Target, a STAS domain-containing protein from Mycobacteriaceae: MHVTSPTAPMTAGRGHTASFATRWLPQSAAVITVHGELDAASAPAFATYAMRHTFHTRRLVIDLTGVEFFGTAGLAALEDLDGRCSAKSVAWGLTSCPAVDRLLRLSTATLPVYPTVSKALTELDAKAARSLQLVPQPR

Starting binder, a 64-residue miniprotein: SDELVRDLKEYIDLQRKYYLKRIENSKNPEEVDKLLEEFIEAVRRLIRDLMRKIEREERKRRRR

The predicted pose of the binder on its target:
């Protein structure tokens, strides 16, 4: 009997025409890269996939630069993720693309957008350090 | 505001093209109905958000 690991780490996922891949990084960080289309068929799977990371990391970057279509269902998934990250004190942000930028300009949503994954990780590092301070520090 | 209307028109056209392709590739009438509802809901949200943004801009002009 050959059995795959029942608790394999989150490294990949799919939702219809979208694919998700996670790069786990040191110091409680992760980058989720998305390719394909985020519409009503794929966005719920993306949301479920991304939200699981809030139990395992303090910094989360969503790399949307490879997204080919971004619908309002995708925006709703990001809004849900934003709420989850706020509730779990996870510092997060995203990198964008023309499809995502266009919808963000049309929406009332305010989401943390960074120009690159590298810049996001650097700036989220400072946010994550501050969020770990539960008591004022003598300094 | 004129830039937002242009962005809306462009985005709706992209949405239309995407959903038309999905419908062309579907052979299932139930899936076609679902795709049409998704498109309609997407447009409704965009119009609602645009109306909110226009109202915010009008309030900023009337402040003072």
């Amino acid at each position: 009997m050959h059995v795959t690991s029942p608790t394999a780490p989150m490294t990949a996922g799919r939702g219809h025409t979208a694919s998700f891949a996670t790069r786990w990084l040191p110091q409680s960080a992760a980058v989720i890269t998305v390719h394909g289309e985020l519409d009503a068929a794929s966005a719920p799977a993306f949301a479920t996939y991304a939200m699981r990371h809030t139990f395992h990391t303090r910094r989360l970057v969503i790399d949307l630069t490879g997204v080919e279509f971004f619908g309002t269902a995708g925006l709703a998934a990001l809004e849900d993720l934003d709420g989850r990250c706020s509730a779990k004190s996870v510092a997060w942000g995203l990198t964008s693309c023309p499809a995502v930028d266009r919808l963000l300009r049309l929406s009332t949503a305010t989401l943390p957008v960074y120009p690159t994954v590298s810049k996001a990780l650097t700036e989220l590092d400072a946010k994550a350090a501050r969020s770990l301070q539960l008591v004022p520090q003598p300094r | 505001s004129d830039e937002l209307v242009r962005d809306l028109k462009e985005y709706i056209d992209l949405q239309r093209k995407y959903y038309l392709k999905r419908i062309e590739n579907s052979k299932n009438p139930e899936e076609v109905d679902k795709l049409l509802e998704e498109f309609i809901e997407a447009v409704r949200r965009l119009i609602r958000d645009l109306m909110r943004k226009i109202e915010r801009e009008e309030r900023k002009r009337r402040r003072r």

The site on the target combined a helical surface (Thr72, Leu75 and Arg102 through Leu106) with loops carrying Glu37 through Ala41, Phe69 through Gly71, Ser107 and Thr108. The binder's first helix ran from the target's Arg105 past Phe69 to Asp39, and its second from Ala40 past Thr72 to Thr108. None of these binders was made or assayed; all structures and binding effects were computed.

With E38R and R45V in the second helix, the binder's hold was predicted to loosen. Arg38 kept the glutamate's contact with the target's Ala40 and added Ala41. Arg45 had lain against the target's Thr72 and Leu75 and formed a salt bridge with Glu79, whereas the short valine reached only Thr72. That lost reach may have mattered, though either swap could have been responsible.

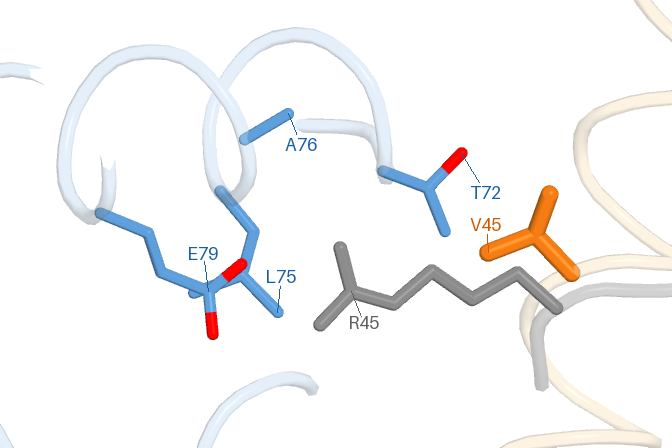
R45V near the target's Thr72, Leu75 and Glu79, with the old side chain gray, the new one orange and target residues blue. These views use one predicted model apiece and draw its polar contacts as dashes; the description keeps to bonds found in a majority of the models.

Bearing L4Q and R22E in the first helix, the next design bound less strongly in the model. Position 4 only grazed the target with either side chain. Arg22, however, had paired with the target's Asp39, and its replacement put a negative charge near the target's Glu37. Trading attraction for repulsion at this acidic loop was the likelier cause.

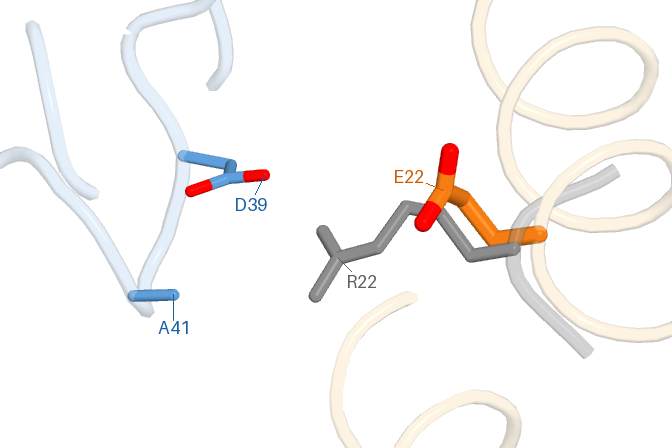
R22E with the target's Asp39 and Ala41.

In terms of predicted binding, E38K with R45L was a large step back from the parent, still the starting binder. The design could not be placed reliably, so its contacts were unknown. Leucine could not have kept Arg45's salt bridge to the target's Glu79, but the charge reversal beside the target's Ala40 was also a suspect.

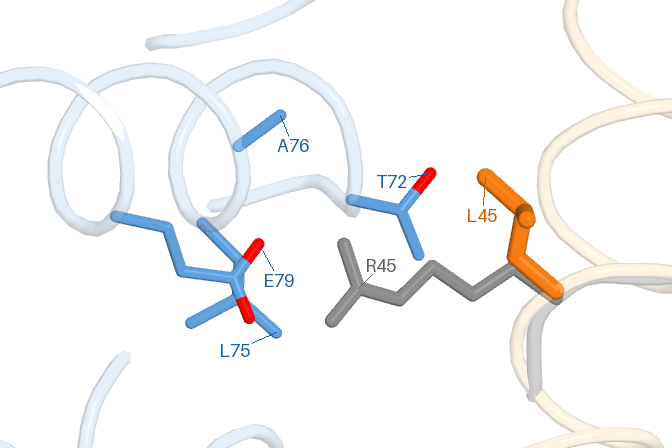
R45L, laid onto the parent's pose, with the target's Thr72, Leu75 and Glu79.

For D7E and R45N, the computed verdict was weaker binding, again without a dependable pose. Asp7 had paired with the target's Arg105 and touched Leu106; glutamate kept the charge but lengthened the side chain. Asparagine at 45 was shorter than arginine and neutral, probably a poor substitute across the target's Thr72 and Leu75.

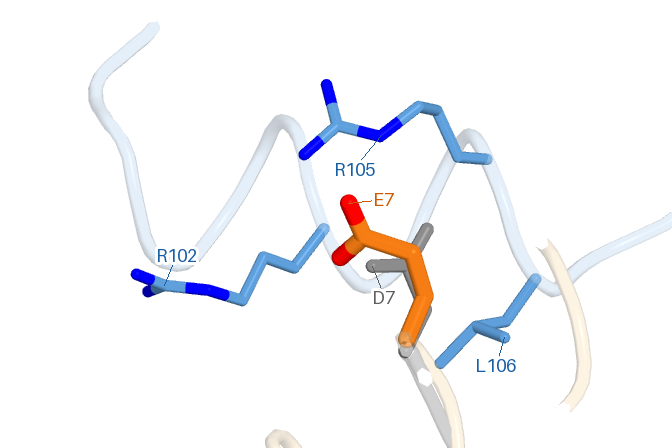
D7E with the target's Arg102, Arg105 and Leu106.

L4Q with Q15F read as a probable loss in modelled affinity. Gln4 again stayed at the margin. Gln15 had rested on the target's Phe69, and the phenylalanine ring extended that contact to Gly71 and Thr72, while the binder's Lys53 gained contact with the target's Ser107. The contacts did not explain the loss.

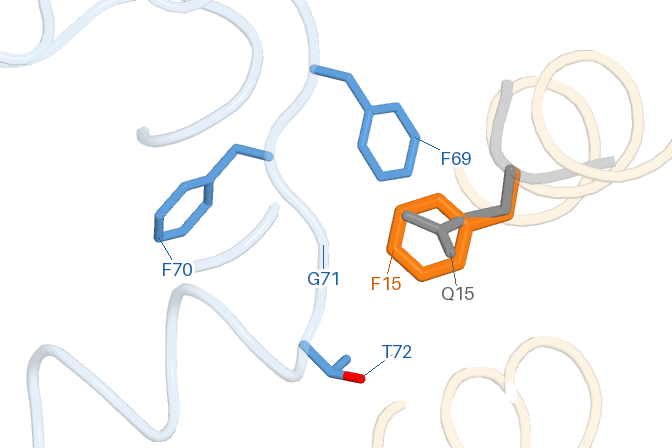
Q15F with the target's Phe69, Gly71 and Thr72.

The design carrying R45M and R56K had lower predicted affinity than the parent. Met45 retained the target's Thr72 but not Leu75 or Glu79. Further along the helix, Lys56 no longer rested on the target's Thr108 as arginine had, and the binder's Asp49 lost its packing and backbone hydrogen bond there too. The second helix appeared to have slackened at both places.

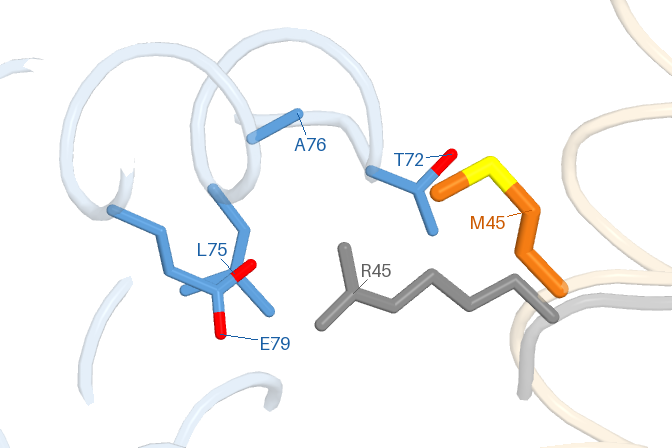
R45M with the target's Thr72, Leu75 and Glu79.

Given L8E and E38K, the hold was expected to loosen sharply, and no trustworthy pose emerged. Leu8 had lightly touched the target's Leu106, a nonpolar neighbor ill suited to a carboxylate. Lys38, replacing the glutamate by the target's Ala40, had now appeared in two large losses, though never alone.

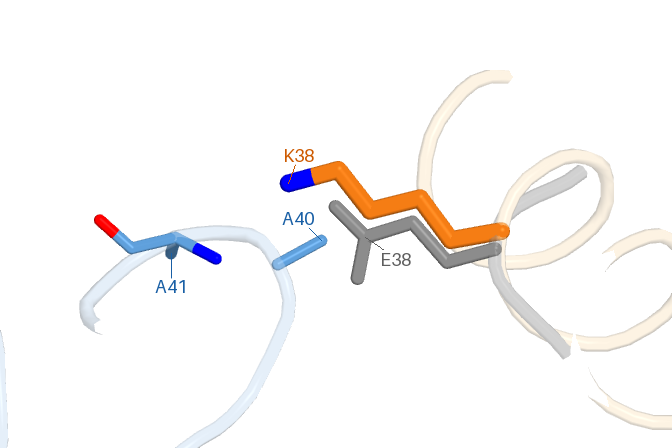
E38K, laid onto the parent's pose, with the target's Ala40 and Ala41.

Bearing K21R and D49I, the binder was predicted to bind far more strongly, and this design became the parent. Neither lysine nor arginine at 21 made lasting contact. Asp49 had touched the target's Ser107 and Thr108, hydrogen bonding to the latter's backbone; isoleucine instead settled against Thr72, Leu75 and Ser107. Placing a hydrophobic group on this partly nonpolar surface probably drove the gain, although the swap was not tried alone.

Elsewhere, the binder's Glu10 gained a salt bridge to the target's Arg105, and the backbone of the binder's Ala42 hydrogen bonded to Thr72. The binder's Arg45 let go of Leu75 and Glu79, so that salt bridge was evidently dispensable here.

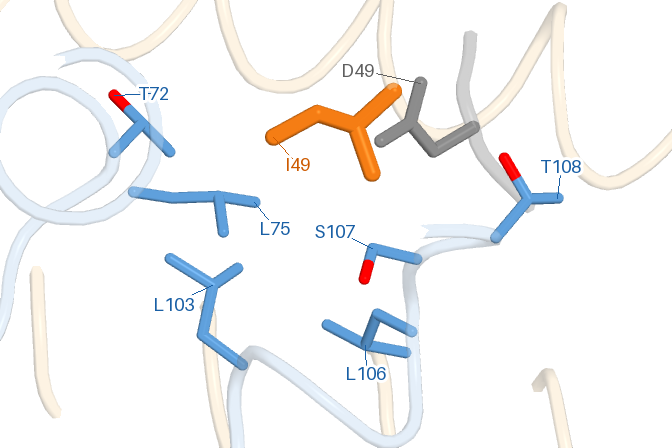
D49I with the target's Thr72, Leu75, Ser107 and Thr108.

For computed binding, D7L with I49L was a long step backward from the new parent, and the pose was uncertain. Leu7 could not supply the aspartate's salt bridge to the target's Arg105. Leu49 remained hydrophobic but branched differently from isoleucine, and may have fitted less well against the target's Thr72 and Leu75. The two effects could not be separated.

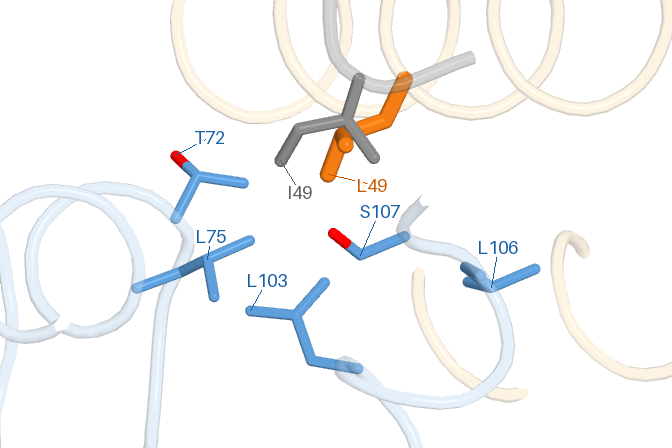
I49L with the target's Thr72, Leu75 and Ser107.

The verdict on Y11V and L14W was much weaker predicted binding. Tyr11 had hydrogen bonded to the backbone of the target's Phe70 and Thr72 while packing against Leu103 and Leu106. Valine kept the leucine contacts but had no hydroxyl for those bonds, and the binder's Ala42 and Ile49 also came away from Thr72. Trp14 added the target's Phe69 and Ala99 to the leucine's Arg102 contact. That extra bulk either failed to replace the tyrosine's anchoring or disturbed the fit itself.

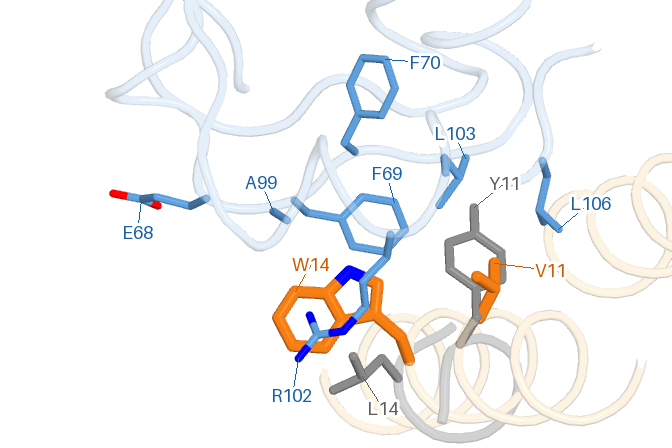
Y11V and L14W with the target's Phe69, Phe70, Arg102, Leu103 and Leu106.

R22K with R56L read as a probable gain in modelled affinity, and both swaps passed into the parent. Lys22 stayed positive but moved the salt bridge from the target's Asp39 to Glu37, and the binder's Tyr18 gained a hydrogen bond to Glu37. Leu56 gave up the arginine's hydrogen bond to the backbone of the target's Thr108 but still packed against that residue. Better pairing with the acidic loop may have helped, though neither swap was isolated.

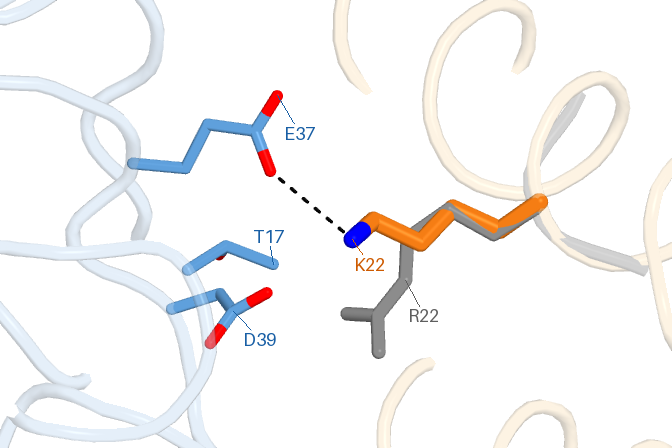
R22K with the target's Thr17, Glu37 and Asp39.

The design with N25E and K27G roughly matched the parent in predicted affinity and was not carried forward. Position 25, in the first helix, and position 27, in the loop after it, had no stable contact with the target before or after, which likely explained the tolerance.

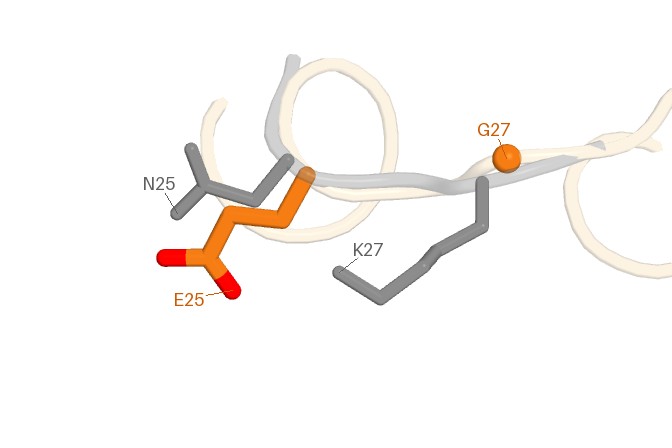
N25E and K27G, with no target residue close enough to be drawn.

With L8Y and Q15G present, the hold was predicted to loosen. Tyr8 touched the target's Leu106 as leucine had, but the binder's Leu50 lost its own contact there, perhaps displaced by the larger ring. Glycine at 15 left the target's Phe69 almost untouched and, as a poor helix former, may also have unsettled the first helix.

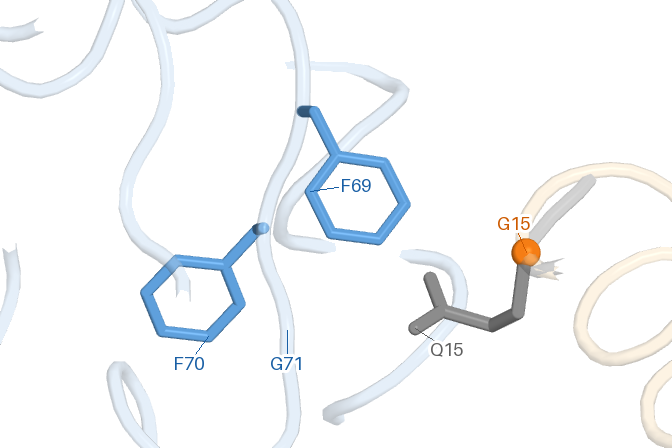
Q15G with the target's Phe69, Phe70 and Gly71.

Bearing Q15M and K53L, the binder bound less strongly in the model. Met15 only brushed the target's Phe69. Lys53 had hydrogen bonded to the backbone of the target's Arg105 and lain along Leu106 and Thr108; leucine, shorter and without the amine, kept only Thr108. The binder's Tyr11 also lost its bond to the target's Thr72, so both helices seemed to have given up some grip.

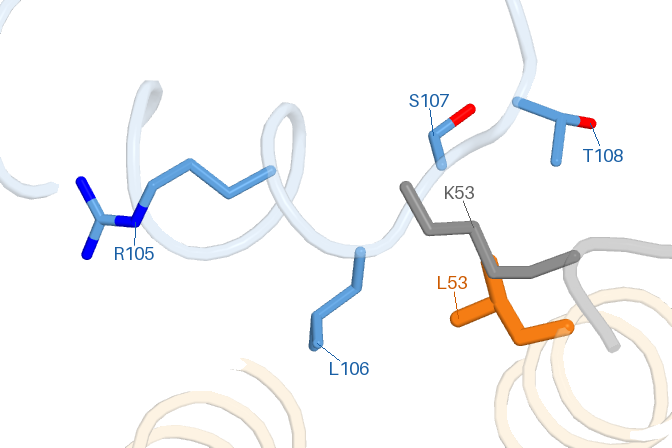
K53L with the target's Arg105, Leu106 and Thr108.

In terms of expected binding, L46N with L50K fell far behind the parent and yielded no reliable pose. Leu46 had sat lightly against the target's Thr72, Leu103 and Leu106, and Leu50 had packed on Leu106. Polar and charged replacements probably suited this hydrophobic patch badly, and may have weakened the packing between the binder's own helices.

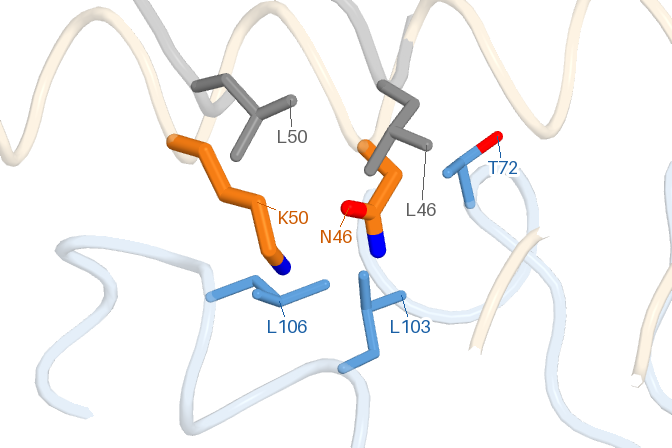
L46N and L50K, laid onto the parent's pose, with the target's Thr72, Leu103 and Leu106.

For E10F and Y18V, the computed verdict was much weaker binding, with the pose unresolved. Glu10 had lain against the target's Arg102 and paired with Arg105. Tyr18 had packed on the target's Phe69 and hydrogen bonded to both Glu37 and Asp39. Neither replacement could make those polar interactions, which plausibly cost the first helix support at both ends of the site.

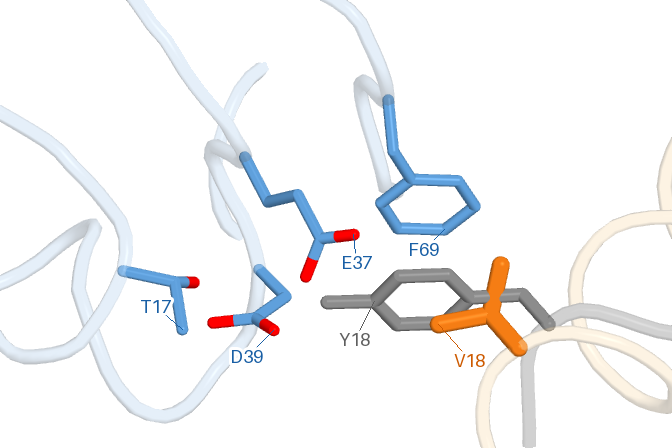
Y18V with the target's Glu37, Asp39 and Phe69.

The best design overall carried K21R, R22K, D49I and R56L, and was predicted to bind far better than the start, with a confidently modelled interface: SDELVRDLKEYIDLQRKYYLRKIENSKNPEEVDKLLEEFIEAVRRLIRILMRKIELEERKRRRR

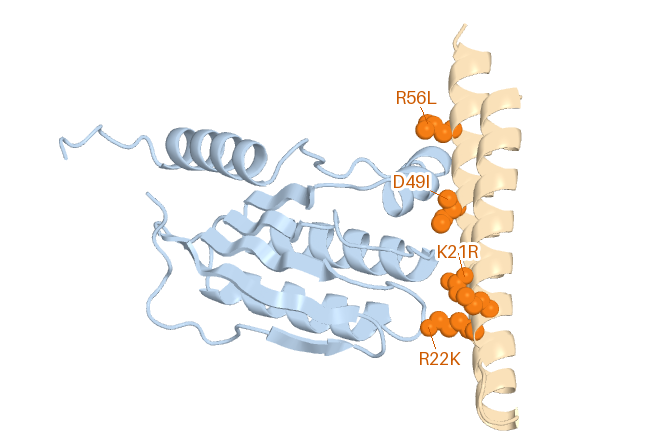
The whole final complex, target pale blue and binder pale orange, with side chains that differ from the start as orange spheres.

The predictions favored a hydrophobic center with matched charges around it, although paired swaps left each position's role an inference. At the center, they favored the binder's Ile49 against the target's Thr72 and Leu75, leucines at 8, 46 and 50 near Leu106, and Tyr11 bonding to the backbone of Phe70 and Thr72. The target's Arg102 and Arg105 suited acidic partners, Asp7 and Glu10, while its Glu37 and Asp39 suited Tyr18 and a positive Lys22. Toward the target's Thr108, the preferred pair was Lys53, with its backbone hydrogen bond, and Leu56.

The models argued against negative charge at binder position 22, polar residues at 8, 46 and 50, and valine in place of Tyr11 or Tyr18. Every design that replaced the binder's Asp7, Gln15, Glu38 or Arg45 was also predicted to bind less well, even when the new side chain touched more of the target.